Engineer: The target is a DUF4326 domain-containing protein from Roseomonas, and the site is a mostly helical patch with adjoining loops.

The target sequence is: MTTTIHNLKREALRPGDVRIDRRTEFGNPFVLGRDGTRAEVIAQFEAAERARLADPKTGAARRAKVRAMHGRRLFCWCAPLPCHGNVYARLAAELVQAEGEAKP

The starting binder, a nanobody, is: QVQLQESGGGLVQAGGSLRLSCTTSGFISGNSVDSWFRQAPGEEREFVGEIFVSTGVTRYADSVKGRFTISRDNAKNTFYLQMNSLKTEDTAVYYCARANYIYDGGRVRKEYGPWGQGTQVTVSS

Predicted complex (target, then binder):
Amino acid sequence: MTTTIHNLKREALRPGDVRIDRRTEFGNPFVLGRDGTRAEVIAQFEAAERARLADPKTGAARRAKVRAMHGRRLFCWCAPLPCHGNVYARLAAELVQAEGEAKP
Amino acid sequence: QVQLQESGGGLVQAGGSLRLSCTTSGFISGNSVDSWFRQAPGEEREFVGEIFVSTGVTRYADSVKGRFTISRDNAKNTFYLQMNSLKTEDTAVYYCARANYIYDGGRVRKEYGPWGQGTQVTVSS
Repeated sequence: MTTTIHNLKREALRPGDVRIDRRTEFGNPFVLGRDGTRAEVIAQFEAAERARLADPKTGAARRAKVRAMHGRRLFCWCAPLPCHGNVYARLAAELVQAEGEAKP
Repeated sequence: QVQLQESGGGLVQAGGSLRLSCTTSGFISGNSVDSWFRQAPGEEREFVGEIFVSTGVTRYADSVKGRFTISRDNAKNTFYLQMNSLKTEDTAVYYCARANYIYDGGRVRKEYGPWGQGTQVTVSS
């Protein structure tokens, strides 16, 4: 099961697709150029998202949303360039793996 | 309680190289960043560079880019500043710091601390 990253300019949304652009809660708030290079803004995004996922009050709800991205098509404006969608794909896989380990 | 300790400072001639180490104790989270700062006498503490713990991505101040390299050894809980092509302007006390991204219910912010005690680097002409 593979999470894939797609571009809103190039493909139409289908049922089950997830938007991760800045008009949604899943956008990257770090701005290319202003906040660094592409690799740097993605790293800042990941550190920030891990802080959100760890929050004792709201983290459980956030973890459920990110976990649900696993195996879905994630839509942004930047694919196929590296972007925060690649972070969500990794984090979703980690969350699925962590749930499987806790169940036994 | 997280603690950081720098080592490897000293006197070096201009054009030379020096490697600083920062050994950390305590827990490291995926939202942590390991950073180097420096402070010359009478000046404010200046960002040098950092490494994101979860990704290994590095960033540097323009003044050191291409000359300094940050790396991390997770097994030793240690990160490094490799300083090459040193200039007299690099003379300063070098500090390592841990930063974490903190979520406060509406925003994410970056907070630096704790800090190391500092190690002196002196570059002679």

How do they meet?

Analyst: Every structure here, like every gain or loss in binding, is a computational estimate rather than a measurement. Numbering is sequential along each chain, with no antibody scheme. The binder's CDR2 loop sets Phe52, Val57 and Arg59 along the target helix from Glu40 to Ala47. Asn31 in CDR1 meets target Ala47, Arg50 and Ala51, while Tyr101, Tyr103 and Val108 in CDR3 cover the target from Ala47 to Asp55.

Engineer: Take binder phenylalanine 52 to valine and tyrosine 101 to methionine. Phe52 rests on target Ala43, Gln44 and Ala47, and Tyr101 on Ala47 and Ala48. Is this variant predicted to be stickier?

Analyst: No, far less sticky, and it has no reliable pose. Alanines leave a helix face low enough for rings to lie against, so removing both rings probably uncovers that surface.

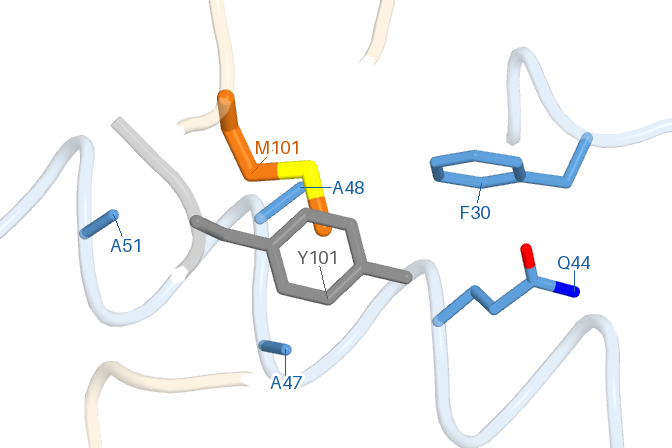
Binder tyrosine 101 to methionine, with the old side chain gray, the new one orange, and target Phe30, Gln44, Ala47 and Ala48 blue. Dashes in these pictures mark polar contacts in a single prediction; the description keeps to bonds found in a majority of the models.

Engineer: What would you anticipate from phenylalanine 52 to methionine with valine 57 to serine? Both old residues touch target Ala43, and Val57 also meets Glu40.

Analyst: A large predicted decline, with no dependable placement. Flexible methionine and small, polar serine may be poor substitutes for a firm nonpolar surface.

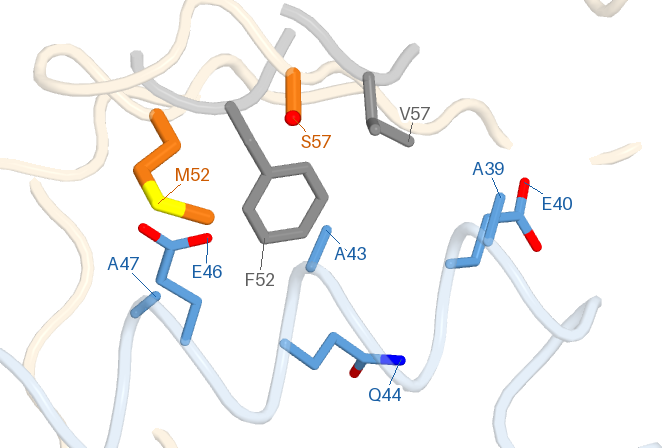
Binder phenylalanine 52 to methionine and valine 57 to serine, beside target Glu40, Ala43, Gln44 and Ala47.

Engineer: What's the verdict on asparagine 31 to aspartate, phenylalanine 52 to tryptophan and valine 57 to asparagine? The originals line the target helix from Glu40 to Ala51.

Analyst: Unfavorable: much weaker predicted binding, and an uncertain pose. The added charge, the larger ring or the polar group replacing valine could each be responsible.

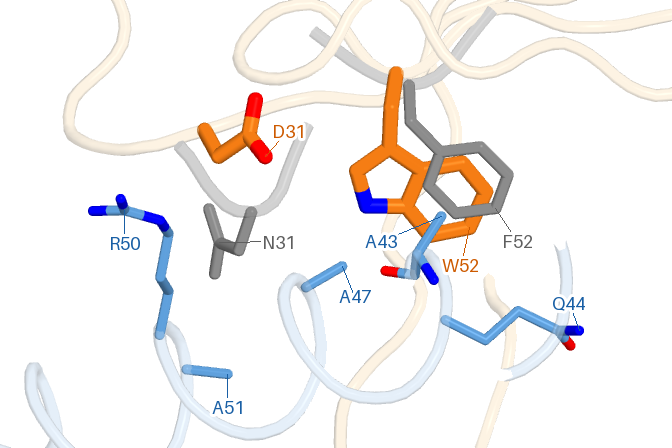
Binder phenylalanine 52 to tryptophan and asparagine 31 to aspartate, overlaid on the earlier pose near target Ala43, Ala47 and Arg50.

Engineer: Binder Gly30 grazes target Ala47 and Arg50, and Tyr101 covers Ala47 and Ala48. Does glycine 30 to phenylalanine with tyrosine 101 to serine tighten or loosen the modelled complex?

Analyst: It loosens it greatly, leaving no trustworthy contacts to read. A ring added at the edge apparently cannot make up for one removed from the center.

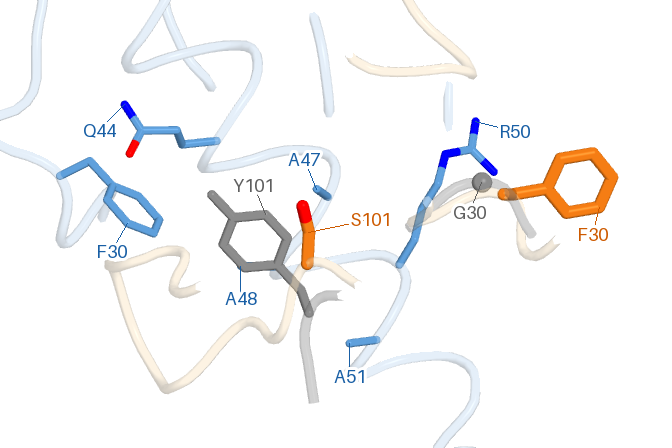
Binder tyrosine 101 to serine and glycine 30 to phenylalanine, overlaid on the earlier pose near target Ala47, Ala48 and Arg50.

Engineer: Binder Tyr103 lies against target Ala51, Arg52 and Asp55, just beyond the alanines under Tyr101. Should tyrosine 101 to alanine with tyrosine 103 to isoleucine make the binder stickier?

Analyst: No, it is predicted to be much less sticky, without a settled pose. The smaller side chains probably cover too little of the helix.

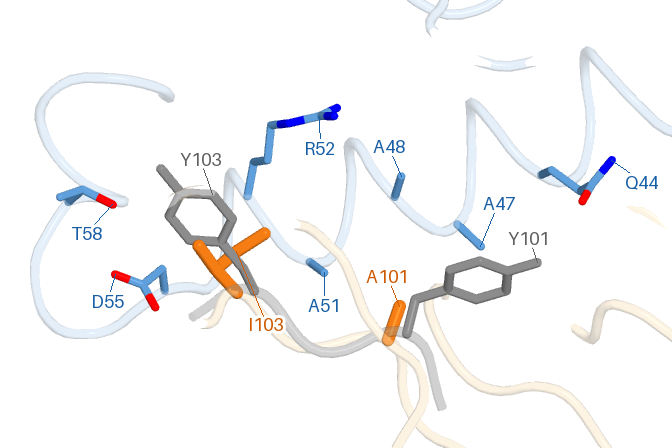
Binder tyrosine 103 to isoleucine and tyrosine 101 to alanine, with target Ala47, Ala48, Arg52 and Asp55.

Engineer: At those same contacts, what do you expect from tyrosine 101 to alanine with tyrosine 103 to glutamate?

Analyst: A steep decline in computed binding. Glutamate could in principle pair with target Arg52, but no credible pose emerges to support that, and both rings are again missing.

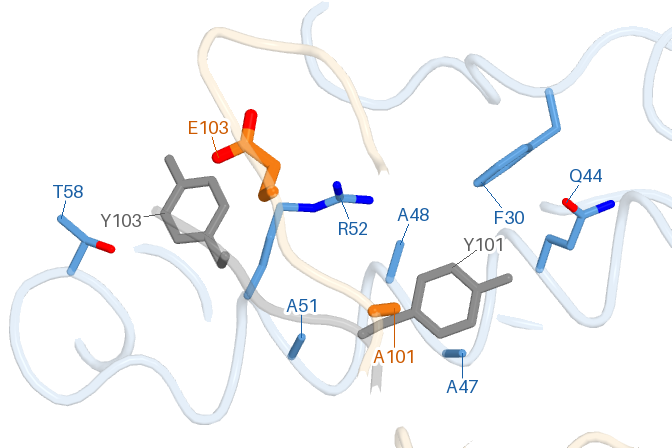
Binder tyrosine 101 to alanine and tyrosine 103 to glutamate, with target Ala47, Ala48, Ala51 and Arg52.

Engineer: What's the verdict on aspartate 34 to isoleucine in CDR1 and valine 53 to isoleucine in CDR2? Neither old residue steadily touches the target.

Analyst: Favorable: stronger predicted binding. This variant becomes the incumbent, the design that further mutations build on. Neither isoleucine makes steady contact, but other residues shift. Binder Tyr103 gains target Ala48 and loses Asp55, Val108 trades target Ala48 for Pro29, and Asn31 leaves target Ala47. The mutations may reshape the loops, though contacts alone don't explain the gain.

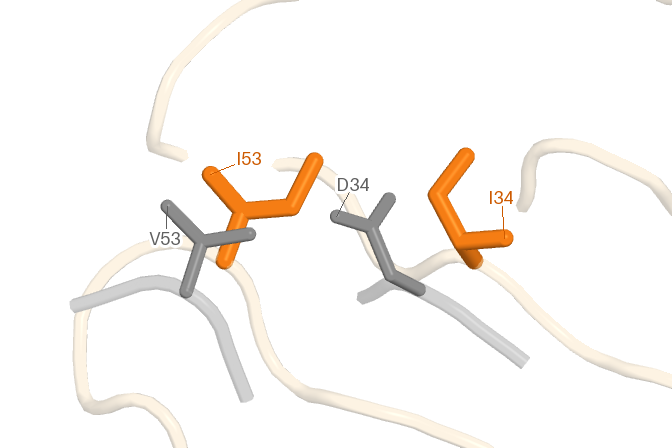
Binder aspartate 34 to isoleucine and valine 53 to isoleucine, with no target residue near enough to draw.

Engineer: Binder Tyr103 now meets target Ala48 and Arg52, Val108 meets Pro29 and Phe30, and Phe52 keeps its helix contacts. Do phenylalanine 52 to methionine, tyrosine 103 to valine and valine 108 to tryptophan tighten or loosen the complex?

Analyst: They loosen the modelled complex sharply, and its arrangement is unresolved. Losing the rings may cost packing, and tryptophan may crowd the target loop.

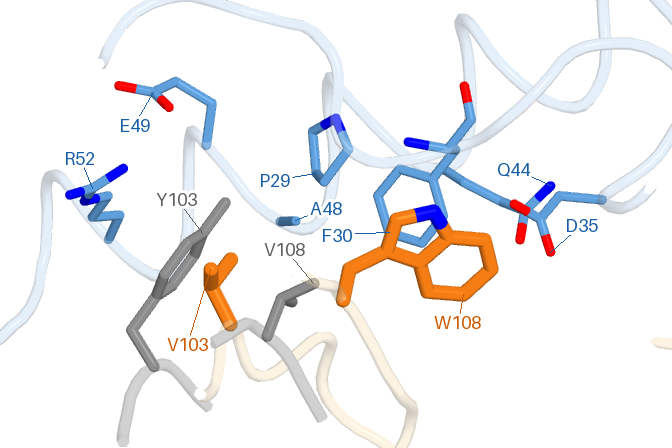
Binder valine 108 to tryptophan and tyrosine 103 to valine, overlaid on the earlier pose near target Pro29, Phe30, Ala48 and Arg52.

Engineer: Is the binder stickier with asparagine 31 to isoleucine, tyrosine 101 to leucine and tyrosine 103 to leucine? Asn31 touches target Arg50, while the tyrosines span target Phe30, Ala47, Ala48 and Arg52.

Analyst: No, far less sticky in the prediction, with no clear docking position. Hydrophobicity alone seems insufficient, so shape probably matters too.

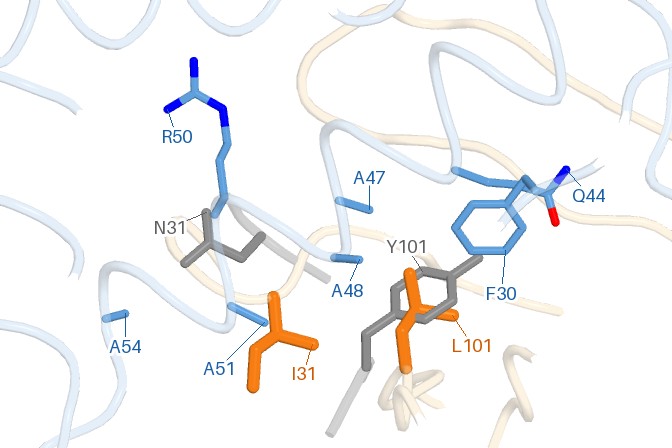
Binder tyrosine 101 to leucine and asparagine 31 to isoleucine, with target Phe30, Ala47, Ala48 and Arg50.

Engineer: What would you anticipate from serine 54 to glycine with tyrosine 101 to leucine? Binder Ser54 brushes target Glu46 and Arg50, and Tyr101 sits on Phe30, Ala47 and Ala48.

Analyst: A large predicted decline, and no convincing pose. Keeping Tyr103 is not enough here, though glycine might also make CDR2 too flexible.

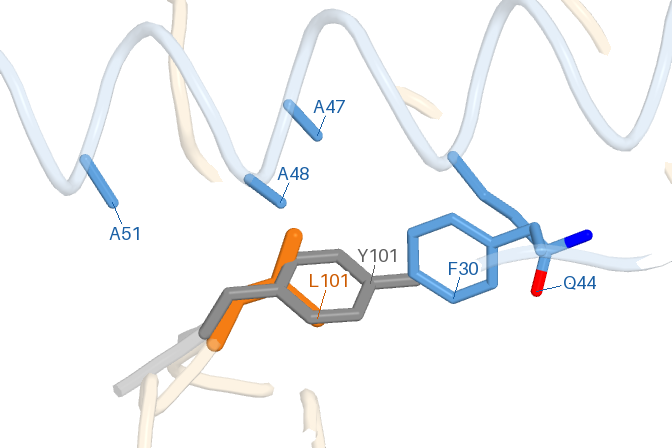
Binder tyrosine 101 to leucine, with target Phe30, Gln44, Ala47 and Ala48.

Engineer: What's the verdict on tyrosine 101 to phenylalanine and tyrosine 103 to asparagine? The tyrosines share target Ala48, with the first also on Phe30 and Ala47 and the second on Arg52.

Analyst: Unfavorable: much weaker computed binding. Binder Phe101 keeps the target alanines but loses Phe30. Asn103 touches target Arg52 and hydrogen-bonds to Asp55 and Thr58, while Val108 leaves target Pro29 for Ala48 and Arg52. Hydrogen bonds compete with water, so these may not repay the lost packing.

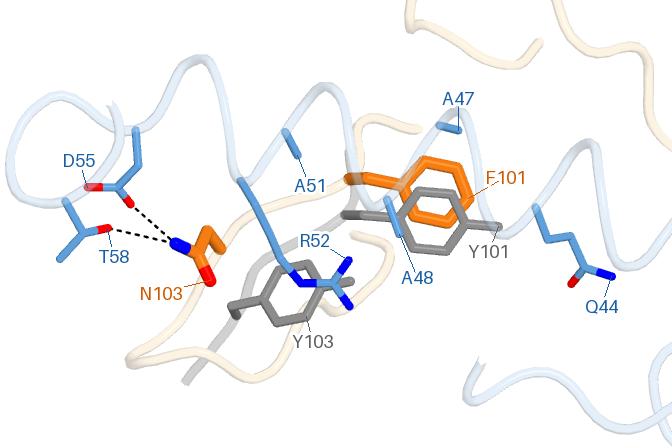
Binder tyrosine 101 to phenylalanine and tyrosine 103 to asparagine, with target Ala47, Ala48, Arg52, Asp55 and Thr58.

Engineer: Consider serine 54 to alanine, valine 108 to isoleucine and glycine 113 to aspartate. Ser54 skims target Glu46 and Arg50, Val108 meets target Pro29 and Phe30, and Gly113 in CDR3 has no steady contact. Tighter or looser?

Analyst: The modelled complex loosens. Binder Ala54 only grazes target Arg50, Ile108 meets target Pro29 and Ala48, and Tyr103 loses Ala48. Binder Asp113 has no steady contact, but replacing glycine with a charged residue could disturb CDR3.

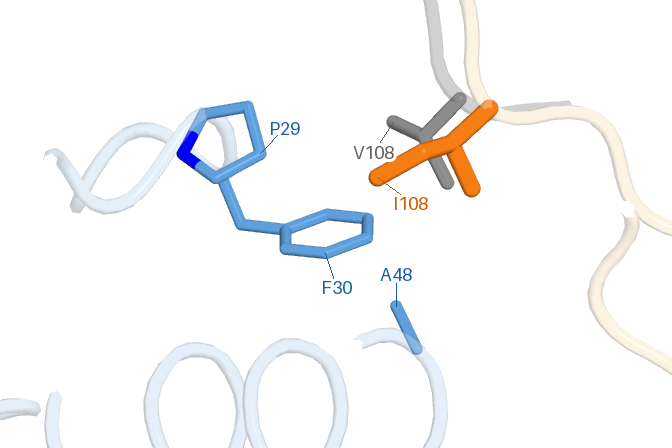
Binder valine 108 to isoleucine, with target Pro29, Phe30 and Ala48.

Engineer: Does serine 54 to phenylalanine with tyrosine 101 to aspartate make it stickier? That alters the light contact with target Glu46 and Arg50 and the cover over Phe30, Ala47 and Ala48.

Analyst: No, it is predicted to be far less sticky and cannot be placed reliably. Burying a carboxylate against that nonpolar patch is probably costly, and the phenylalanine's bulk may contribute.

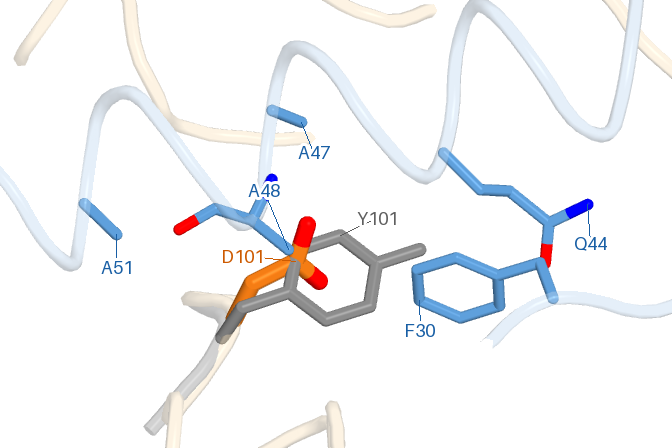
Binder tyrosine 101 to aspartate, overlaid on the earlier pose near target Phe30, Ala47 and Ala48.

Engineer: What do you expect from serine 54 to alanine, threonine 55 to serine and alanine 99 to leucine? Ser54 just reaches target Glu46 and Arg50, Thr55 brushes target Ala43 and Glu46, and Ala99 in CDR3 lacks steady contact.

Analyst: A predicted improvement, and all three mutations enter the incumbent. Binder Ala54 now nestles against target Glu46 and Arg50, perhaps because its methyl suits their carbon stems. Ser55 keeps the light contacts, and Leu99 has no steady one. Binder Val108 gains target Ala48 and leaves Pro29, while Tyr103 loses Ala48. No single mutation can take the credit.

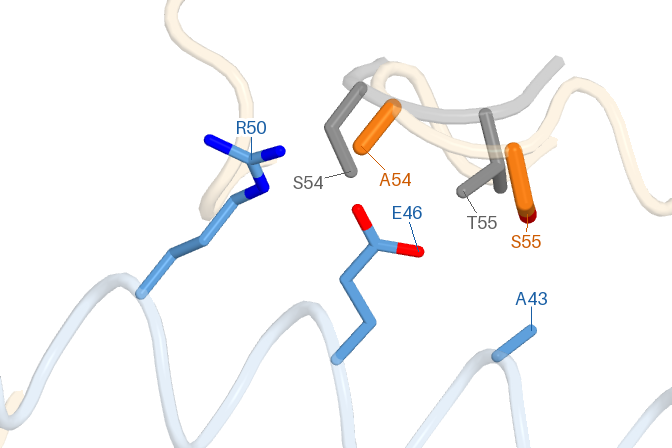
Binder serine 54 to alanine and threonine 55 to serine, with target Ala43, Glu46 and Arg50.

Engineer: What's the verdict on alanine 54 to arginine with tyrosine 101 to isoleucine? The alanine lies against target Glu46 and Arg50, and the tyrosine against Ala47 and Ala48.

Analyst: Unfavorable: weaker predicted binding. Binder Ile101 keeps both alanines, but Arg54 sits against target Arg50, where like charges probably repel. Binder Asn31 loses target Ala51, and Val108 loses Ala48. New contacts from binder Arg59 to target Gln44 and Tyr103 to Ala48 apparently don't compensate, nor does a hydrogen bond from binder Lys110 to Gln44.

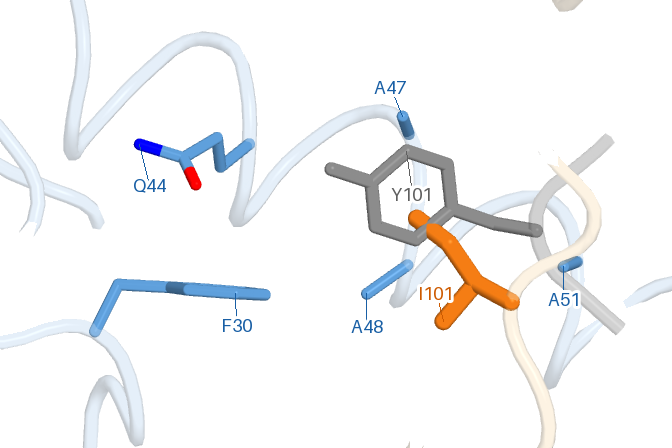
Binder tyrosine 101 to isoleucine, with target Gln44, Ala47 and Ala48.

Engineer: Does valine 33 to alanine with valine 108 to isoleucine tighten or loosen the complex? Binder Val33 in CDR1 has no steady contact, and Val108 touches target Ala48.

Analyst: It tightens the modelled complex, and both mutations are kept. Ile108 holds target Ala48 and reaches Arg52, while binder Ala33 makes no steady contact. The longer side chain may help, but it also appears in the weaker variant carrying Asp113, so any benefit seems to depend on the accompanying residues.

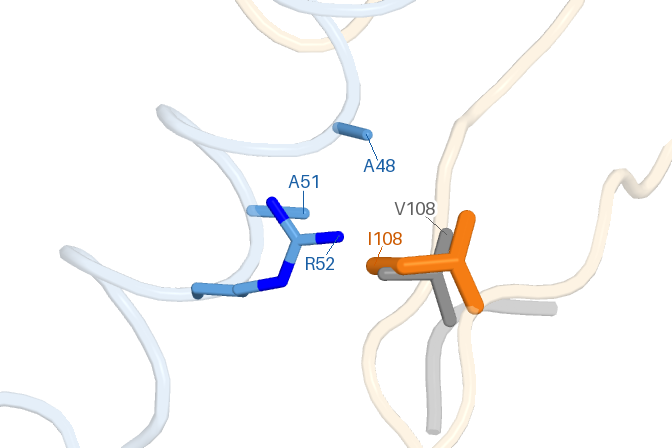
Binder valine 108 to isoleucine, with target Ala48, Ala51 and Arg52.

Engineer: Which design comes out best overall?

Analyst: This incumbent, which has a confidently modelled interface and is predicted to bind far better than the start. It carries the new residues Ala33, Ile34, Ile53, Ala54, Ser55, Leu99 and Ile108.

Its sequence is: QVQLQESGGGLVQAGGSLRLSCTTSGFISGNSAISWFRQAPGEEREFVGEIFIASGVTRYADSVKGRFTISRDNAKNTFYLQMNSLKTEDTAVYYCARLNYIYDGGRIRKEYGPWGQGTQVTVSS

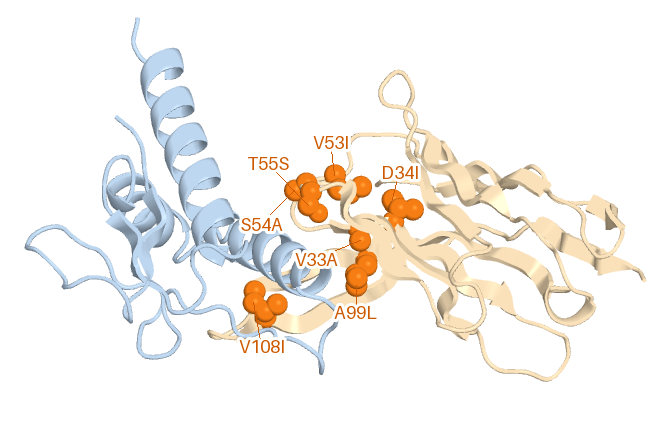
The whole final complex, with the target pale blue, the binder pale orange and side chains that differ from the start as orange spheres.

Engineer: So what does this target want from a binder?

Analyst: The predictions favor aromatic rings along its alanine-rich helix: binder Phe52 on target Ala43 and Gln44, Tyr101 on Phe30, Gln44, Ala47 and Ala48, and Tyr103 on Ala51, Arg52 and Asp55. Every variant replacing any of these fares worse, although none is changed alone.

Around the rings, they favor modest nonpolar side chains: binder Ala54 against target Glu46 and Arg50, Val57 against Ala39, Glu40 and Ala43, and Ile108 against Ala48 and Arg52. Polar residues complete the rim, with binder Asn31 on target Arg50 and Ala51, and binder Arg59 touching target Glu40 and hydrogen-bonding to the backbone of Asp35.

Each predicted gain includes a mutation without steady target contact, so supporting loop positions are worth varying. The predictions argue against trading the rings for smaller or aliphatic side chains, putting charge over the target's alanines, or placing a positive residue beside its Arg50.